# Mutating a nanobody against a plant glutathione S-transferase

The starting design was a 117-residue nanobody (VHH) lying against a long loop of a glutathione S-transferase from a flowering plant (Mesangiospermae). All structures and outcomes here were computed, not measured.

Target sequence: MEEVNKVKLHGVGANPYSKRVELALRIKGIPYEYIEEDMSNKSQQLLLYNPVYKKIPVLVHNEKPVVESLIILEYIDETWKNNPRLLPDDPFERAKVRFWASFIQQELFEAMTRVVTCDGEVAAKAIDEVDEKMKVLEEGMKEFFPGSGPPFIDSENLGLLDILVCSIFSSYKAYEEVLGVKILDPERNPLIFCWVKTLKELPLVKELYPPHDKLVALLKIVRENALKASSST

Starting nanobody: EVQLVESGGGLVQPGRSLTLSCAASGFDFEDRIMGWYRQAPGKQRELVAAIKKETIQYADSVKGRFTISRDNAKNSIYLQMNSLRPEDTALYYCAAAEKGKRVPSYWGQGTQVTVSS

The two are predicted to dock like this:
Amino acid sequence: MEEVNKVKLHGVGANPYSKRVELALRIKGIPYEYIEEDMSNKSQQLLLYNPVYKKIPVLVHNEKPVVESLIILEYIDETWKNNPRLLPDDPFERAKVRFWASFIQQELFEAMTRVVTCDGEVAAKAIDEVDEKMKVLEEGMKEFFPGSGPPFIDSENLGLLDILVCSIFSSYKAYEEVLGVKILDPERNPLIFCWVKTLKELPLVKELYPPHDKLVALLKIVRENALKASSST
Amino acid sequence: EVQLVESGGGLVQPGRSLTLSCAASGFDFEDRIMGWYRQAPGKQRELVAAIKKETIQYADSVKGRFTISRDNAKNSIYLQMNSLRPEDTALYYCAAAEKGKRVPSYWGQGTQVTVSS
Repeated sequence: MEEVNKVKLHGVGANPYSKRVELALRIKGIPYEYIEEDMSNKSQQLLLYNPVYKKIPVLVHNEKPVVESLIILEYIDETWKNNPRLLPDDPFERAKVRFWASFIQQELFEAMTRVVTCDGEVAAKAIDEVDEKMKVLEEGMKEFFPGSGPPFIDSENLGLLDILVCSIFSSYKAYEEVLGVKILDPERNPLIFCWVKTLKELPLVKELYPPHDKLVALLKIVRENALKASSST
Repeated sequence: EVQLVESGGGLVQPGRSLTLSCAASGFDFEDRIMGWYRQAPGKQRELVAAIKKETIQYADSVKGRFTISRDNAKNSIYLQMNSLRPEDTALYYCAAAEKGKRVPSYWGQGTQVTVSS
């Protein structure tokens, strides 16, 4: 245990990027102070810590800010090495994990965002993109899963890919309810479905994520605001 | 040299029980993920049960019927299979992961379980 270790997280309660960081800190067993930000009235501290993007999450470690959720996750893993590792030690295995993390963030998260924040033909195309990216992810994850079932998963062997999948899919039922579409289908994506089901059963994950009704309400607000902005002239 | 040796397979009638054993040697047994996998003809190998320390995970198809356990003093894991069904017919493998991994690196030769009237 380090002698001085002050960790603060500036975030938003249901925001998936903030939840990534919270989950990583809890996997590592790192105590932290959570500071809820109001993105309609950003604090002076947030603007000071992240002047370039002015966004959450921001991890403040011994008064030093680290920004961007994926950068924060790698910072956490490199800083607390005596705790469970999020990335493999072997460089080749680590490169493979980073490849799929990039795919999940750049391809899947971006398409999911458009499904939520757009309508009409843009949203319809985004739904098709999500379906396509889910097929690619399903096939790619076979390398990390022995056989046709989920791997053994506990709080000591959660890694970067598990964190990212939790951030997308812990709320998938809220997405399906609000949008009227099926995001996660056990017939089309049996491996990912089982993976998400196993992750959601973990006490650490259950305790972190808000109730379904709260997620639905927040997602409706995000969507409503995004659609108003796009109709502005 | 890592070795995993299964025993206890056989032919049984539906509804009966079997206990599989796996003796491990050639590595540090504690804190490793150990498990039972099975492969039916023409099917992919699938996880049946896995154990790490006191944490246990079962496939949905066997929950409530199968019990995995371990004995660190004997470097062994066990699979108690109750209420066996014809669909449990498979070659059952003992497996172990390298430290820090959750994909098996070591496999036994397998023991056949056949459930038939």

Numbering is sequential along each chain and follows no antibody scheme. The binder's Ile33 in CDR1 and Ala50, Lys52, Thr55 and Gln57 in CDR2 gathered around the target's Phe152. Binder Lys52 also formed salt bridges with target Asp154 and Glu156, while Arg102 in CDR3 paired with target Asp162. The binder's Tyr37 and Pro104 rested on target Pro146, and framework Arg45 shared a backbone hydrogen bond with target Ser148.

Each mutant was made from, and compared with, the best design so far, called the parent.

## Ile51Met and Gln57Arg

In CDR2, Ile51 had no steady contact, while Gln57 lay against target Phe152. With Ile51Met and Gln57Arg, binding was expected to increase, and this mutant became the parent.

Met51 grazed Phe152 and Arg57 kept the packing. Framework Arg45 and Leu47 gained hydrogen bonds to the target backbone at Pro146 and Ser148, respectively, although binder Arg102 lost contact with target Pro151. Better seating against the loop may explain the gain, which neither mutation could claim alone.

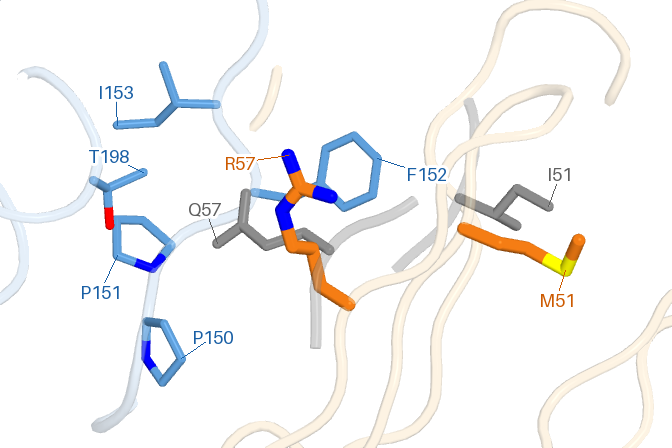
Ile51Met and Gln57Arg near target Pro151 and Phe152, with old side chains gray, new ones orange and target residues blue. In every panel, a dashed line is a polar contact in that particular model; the text goes by what most predictions agree on, which may be fewer bonds.

## Lys52His and Arg57Tyr

Lys52 and Arg57 both touched target Phe152, and the lysine paired with Asp154 and Glu156. When Lys52His and Arg57Tyr were modeled, the complex was greatly destabilized.

No reliable pose emerged. Two rings may have fitted poorly where flexible, charged chains had been.

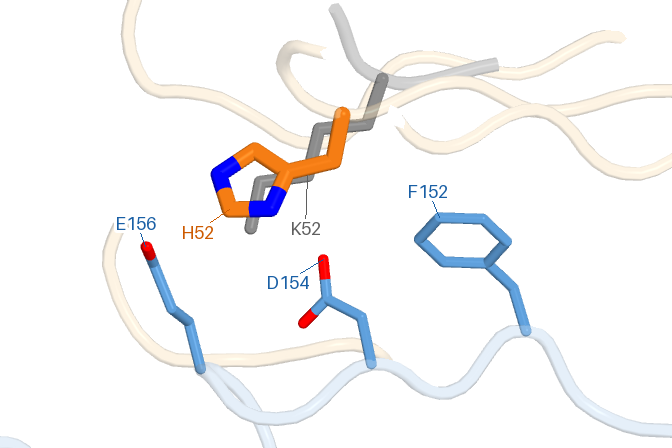
Lys52His with target Phe152, Asp154 and Glu156.

## Arg57Gly and Gly100Glu

Arg57 leaned on target Phe152, and Gly100 in CDR3 brushed target Glu156 and Asn157. If tested, the Arg57Gly and Gly100Glu mutant should fall far behind the parent.

Its placement was uncertain. Glycine presumably gave up packing, while glutamate may have been repelled by Glu156.

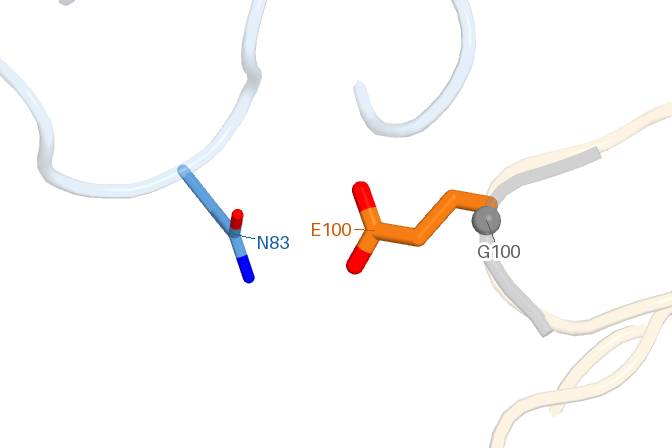
Gly100Glu with target Asn83, the parent overlaid on the new pose.

## Lys53Glu and Pro104Thr

In the parent, Lys53 of CDR2 formed a salt bridge with target Glu156, and Pro104 of CDR3 met target Pro146. The complex bearing Lys53Glu and Pro104Thr was predicted to be much looser.

New contacts could not be assigned. Reversing a charge beside an acid probably hurt, and losing proline may have made CDR3 floppier.

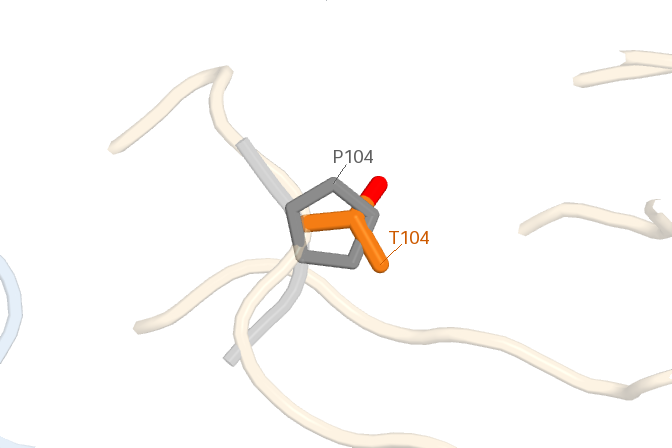
Pro104Thr, the parent overlaid on the new pose, with no target residue near enough to draw.

## Met51Phe and Lys52Tyr

Met51 only grazed target Phe152, whereas Lys52 pressed against it and bridged to Asp154 and Glu156. With Met51Phe and Lys52Tyr, binding was expected to increase greatly, and both were carried into the new parent.

Tyr52 lay against Phe152 and Asp154 and hydrogen-bonded to the latter, while Phe51 remained peripheral. Tyrosine plausibly suited this spot by offering a ring to the aromatic residue and a hydroxyl to the acid, though its effect was not isolated.

The pose also shifted. Binder Lys53 gained a salt bridge to target Asp154, Leu47 reached target Pro146, and Thr55 reached target Pro150, while framework Tyr37 and Arg45 lost their holds on the loop. Binder Arg57 now hydrogen-bonded along the loop's backbone, which may also have helped.

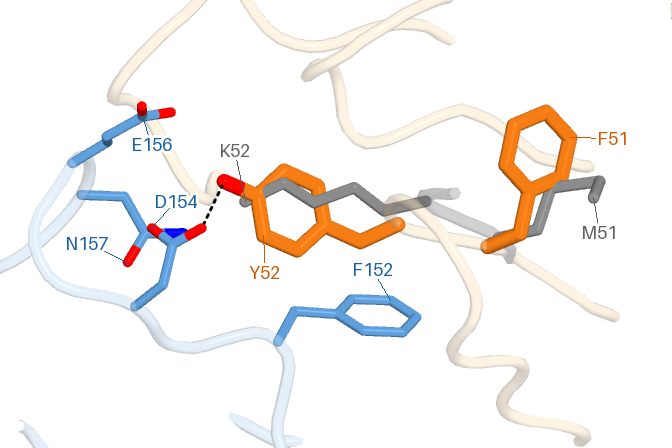
Met51Phe and Lys52Tyr with target Phe152, Asp154 and Glu156, the parent overlaid on the new pose.

## Arg57Tyr and Arg102Ser

Arg57 bonded to the target backbone at Phe145, Pro146, Gly147, Gly149 and Pro150. Arg102 lay along target Ile153 and Asn157 and paired with Asp162. Modeling Arg57Tyr and Arg102Ser strongly destabilized the complex.

The binder found no dependable position, probably because neither replacement could match arginine's charge and array of hydrogen-bond donors.

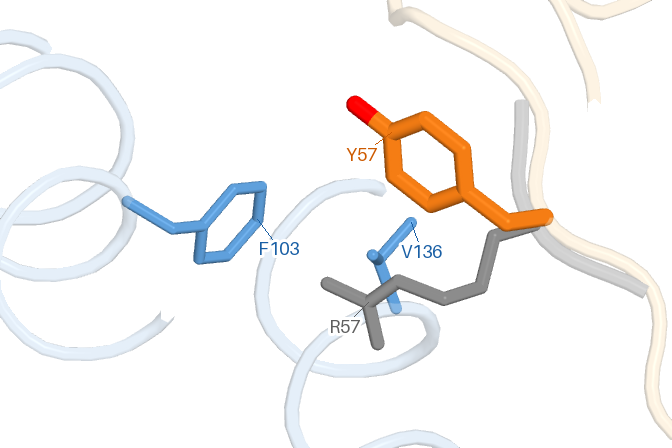
Arg57Tyr with target Phe103 and Val136, the parent overlaid on the new pose.

## Phe51Ile and Arg57Leu

Phe51 made only glancing contact with target Phe152, while Arg57 held the loop backbone. The Phe51Ile and Arg57Leu mutant was predicted to trail far behind the parent.

Its pose was unresolved. Leucine's side chain cannot donate hydrogen bonds, making it the likelier cause.

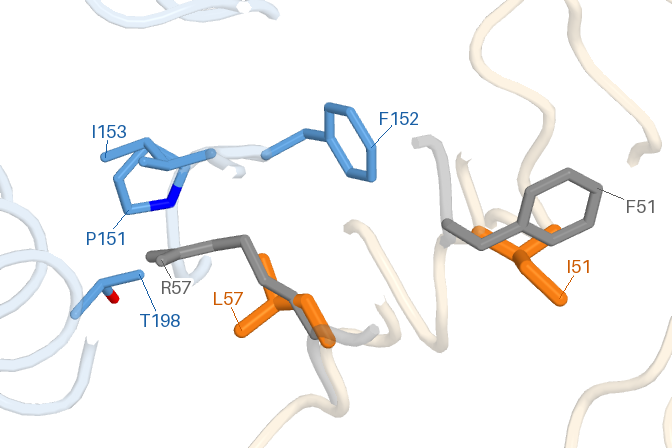
Phe51Ile and Arg57Leu with target Pro151 and Phe152, the parent overlaid on the new pose.

## Tyr52Ser and Arg57Tyr

Tyr52 engaged target Phe152 and Asp154, and Arg57 the preceding backbone. With Tyr52Ser and Arg57Tyr, the computed complex was much looser.

The binder sat differently, with Ser52 touching Asp154 and Tyr57 making no lasting contact. Losing the backbone bonds and the packing around Phe152 probably both contributed.

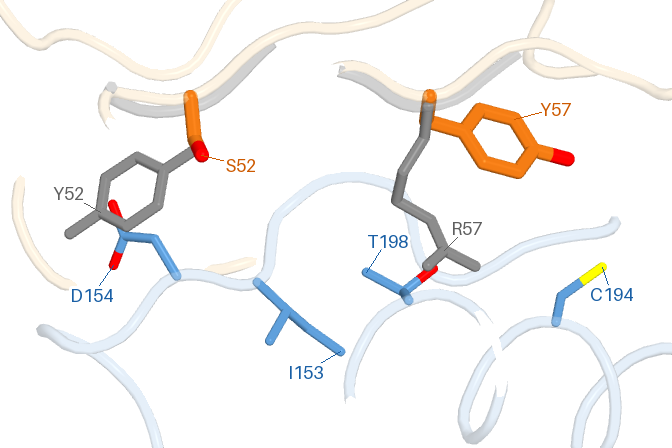
Tyr52Ser and Arg57Tyr with target Ile153 and Asp154, the parent overlaid on the new pose.

## Lys53Arg and Arg102Tyr

Lys53 paired with target Asp154 and Glu156, and Arg102 with target Asp162. With Lys53Arg and Arg102Tyr, binding was expected to drop sharply.

No trustworthy arrangement was found. Position 53 kept its charge, so suspicion fell mainly on losing the Asp162 salt bridge.

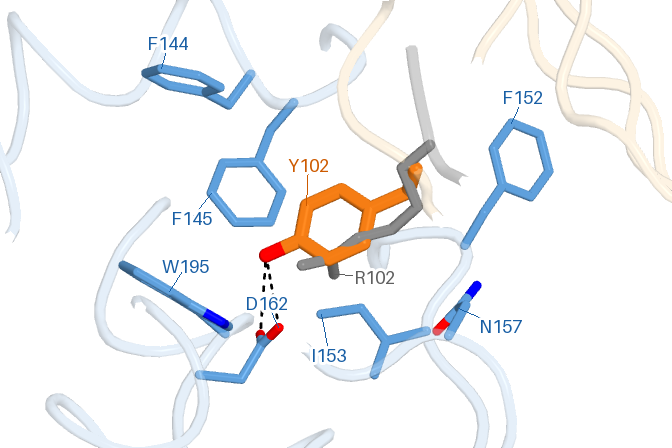
Arg102Tyr with target Ile153, Asn157 and Asp162.

## Tyr52His and Lys99His

Tyr52 contacted target Phe152 and Asp154, while Lys99 in CDR3 skimmed target Asn83. When Tyr52His and Lys99His were modeled, the complex was severely destabilized.

The geometry was uncertain, but the shorter histidine may have failed to span Phe152 and Asp154 as tyrosine had.

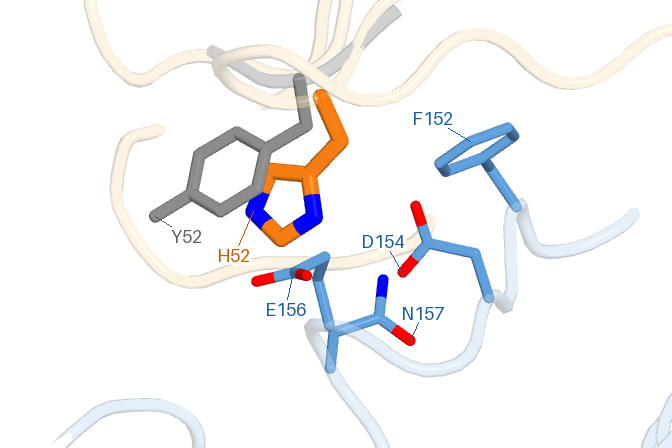
Tyr52His with target Phe152 and Asp154, the parent overlaid on the new pose.

## Tyr52Met and Arg102Asn

Tyr52 hydrogen-bonded to target Asp154, and Arg102 bridged to target Asp162. In a test, Tyr52Met with Arg102Asn should come out well behind the parent.

The mutant could not be placed reliably. Methionine lacks a hydroxyl and asparagine a charge, so both acids probably lost a partner.

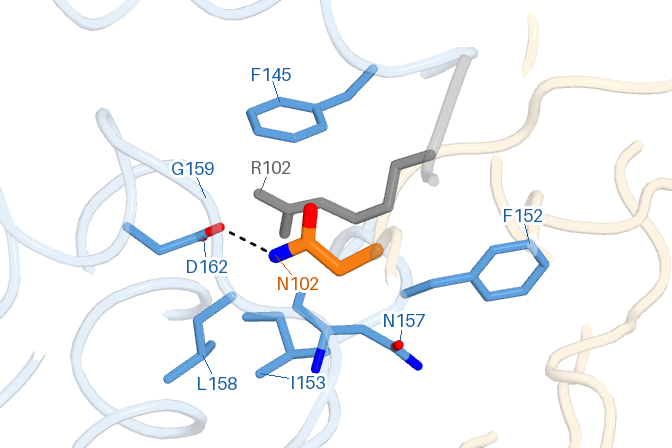
Arg102Asn with target Ile153, Asn157 and Asp162.

## Ala50Met and Arg102Phe

Ala50 sat against target Phe152, and Arg102 reached target Asp162. The complex carrying Ala50Met and Arg102Phe was predicted to be far looser.

No clear pose resulted. Methionine may have crowded Phe152, and phenylalanine could not form a salt bridge.

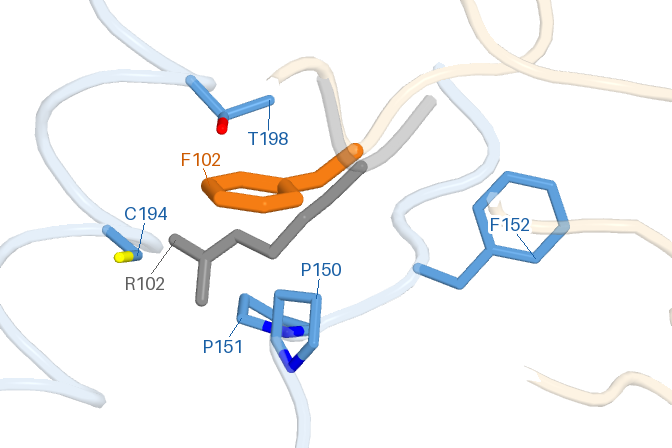
Arg102Phe with target Pro150, Pro151 and Phe152, the parent overlaid on the new pose.

## Tyr52Lys and Arg57Tyr

Tyr52 and Arg57 both flanked target Phe152 while making hydrogen bonds nearby. With Tyr52Lys and Arg57Tyr, binding was expected to decrease greatly.

The contacts were indeterminate. Restoring the original lysine apparently could not offset the removal of arginine's backbone bonds.

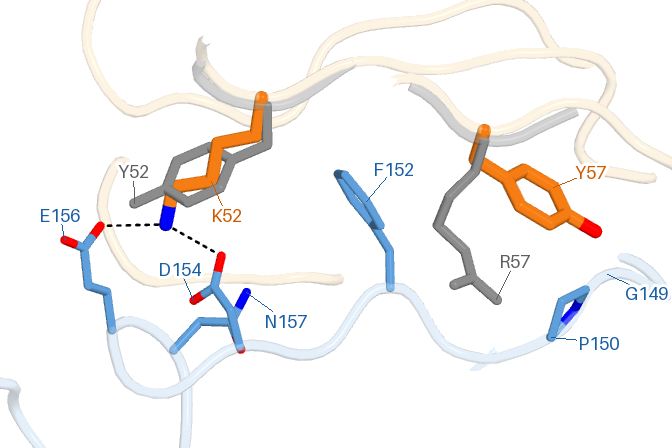
Tyr52Lys and Arg57Tyr with target Pro150, Phe152 and Asp154, the parent overlaid on the new pose.

## Thr55Lys and Arg57Tyr

Thr55 rested on target Pro150 and Phe152, beside the backbone held by Arg57. Modeling Thr55Lys and Arg57Tyr left the complex much less stable.

Both new residues touched Phe152, but Tyr57 hydrogen-bonded only to target Ser148, and binder Tyr58 and Asp60 lost their bonds to that serine. New CDR3 contacts with target Phe144 and Asn157 seemingly could not replace the broader network.

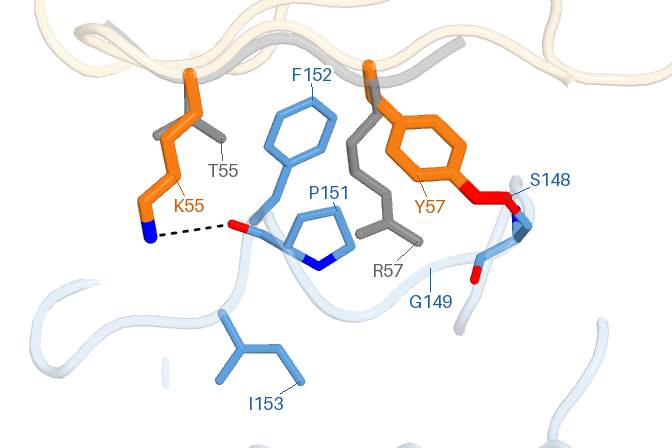
Thr55Lys and Arg57Tyr with target Ser148 and Phe152, the parent overlaid on the new pose.

## Tyr52Lys and Arg57Pro

Tyr52 bonded to target Asp154, and Arg57 to the loop backbone. Tyr52Lys with Arg57Pro was predicted to finish far behind the parent.

No convincing pose appeared. Proline offers no hydrogen-bond donor and may also have distorted the binder's strand.

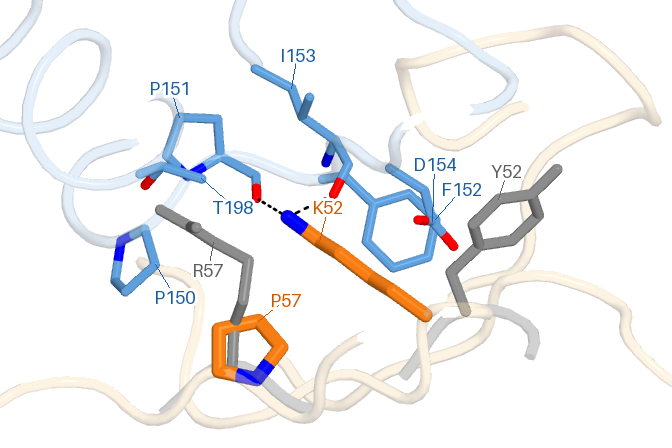
Tyr52Lys and Arg57Pro with target Phe152 and Asp154, the parent overlaid on the new pose.

## Ala50Leu and Lys53Asp

Ala50 touched target Phe152, and Lys53 paired with target Asp154 and Glu156. With Ala50Leu and Lys53Asp, the modeled complex was much looser.

Its orientation remained doubtful. Leucine may have been too bulky, and aspartate probably repelled the acids.

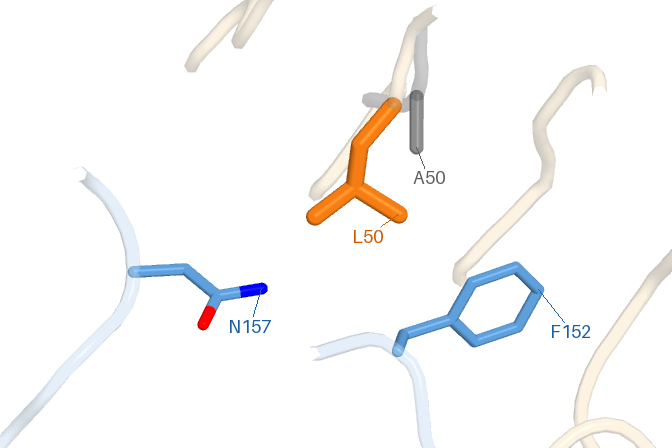
Ala50Leu with target Phe152 and Asn157, the parent overlaid on the new pose.

## Tyr52Lys and Arg57Glu

Tyr52 lay across target Phe152 and Asp154, while Arg57 donated hydrogen bonds to the loop. With Tyr52Lys and Arg57Glu, binding was expected to fall steeply.

The pose could not be established. Glutamate would be a poor partner for backbone carbonyls, and losing tyrosine may have added to the cost.

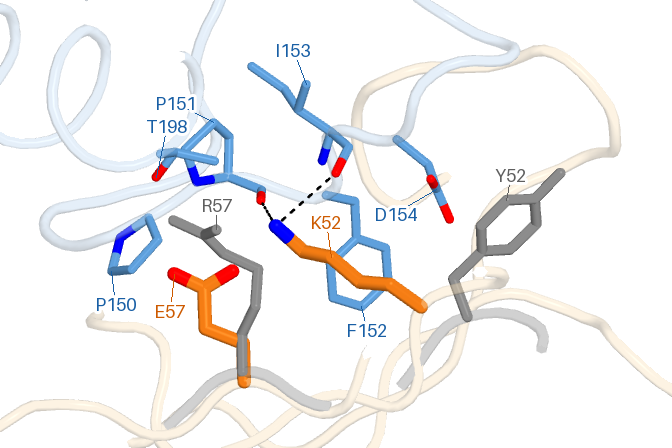
Tyr52Lys and Arg57Glu with target Pro150, Phe152 and Asp154, the parent overlaid on the new pose.

## The resulting design

The best design was the Met51Phe and Lys52Tyr mutant, which differed from the start by Ile51Phe, Lys52Tyr and Gln57Arg. It was predicted to bind far better than the start, with moderate confidence in its interface.

Final sequence: EVQLVESGGGLVQPGRSLTLSCAASGFDFEDRIMGWYRQAPGKQRELVAAFYKETIRYADSVKGRFTISRDNAKNSIYLQMNSLRPEDTALYYCAAAEKGKRVPSYWGQGTQVTVSS

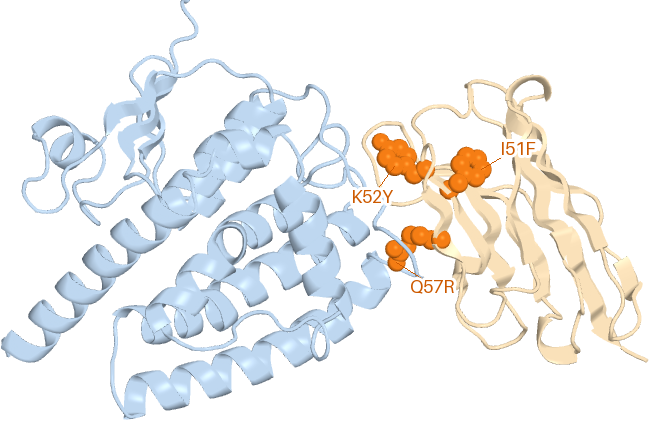
The whole complex, target pale blue and binder pale orange, with the Ile51Phe, Lys52Tyr and Gln57Arg side chains as orange spheres.

## What this target wants

The predictions favored enclosing target Phe152 with the binder's Ile33, Ala50, Tyr52, Thr55 and Arg57. They favored arginine at 57 to bond with the loop backbone, tyrosine at 52 to combine packing with a hydrogen bond to target Asp154, a positive side chain at 53 for target Asp154 and Glu156, and arginine at 102 for target Asp162.

They disfavored replacing either arginine or Tyr52, enlarging Ala50, and putting an acid at 53. Because all mutations came in pairs, these preferences remained inferences, best supported at 57 and 102, where chemically varied replacements of arginine always accompanied large predicted losses.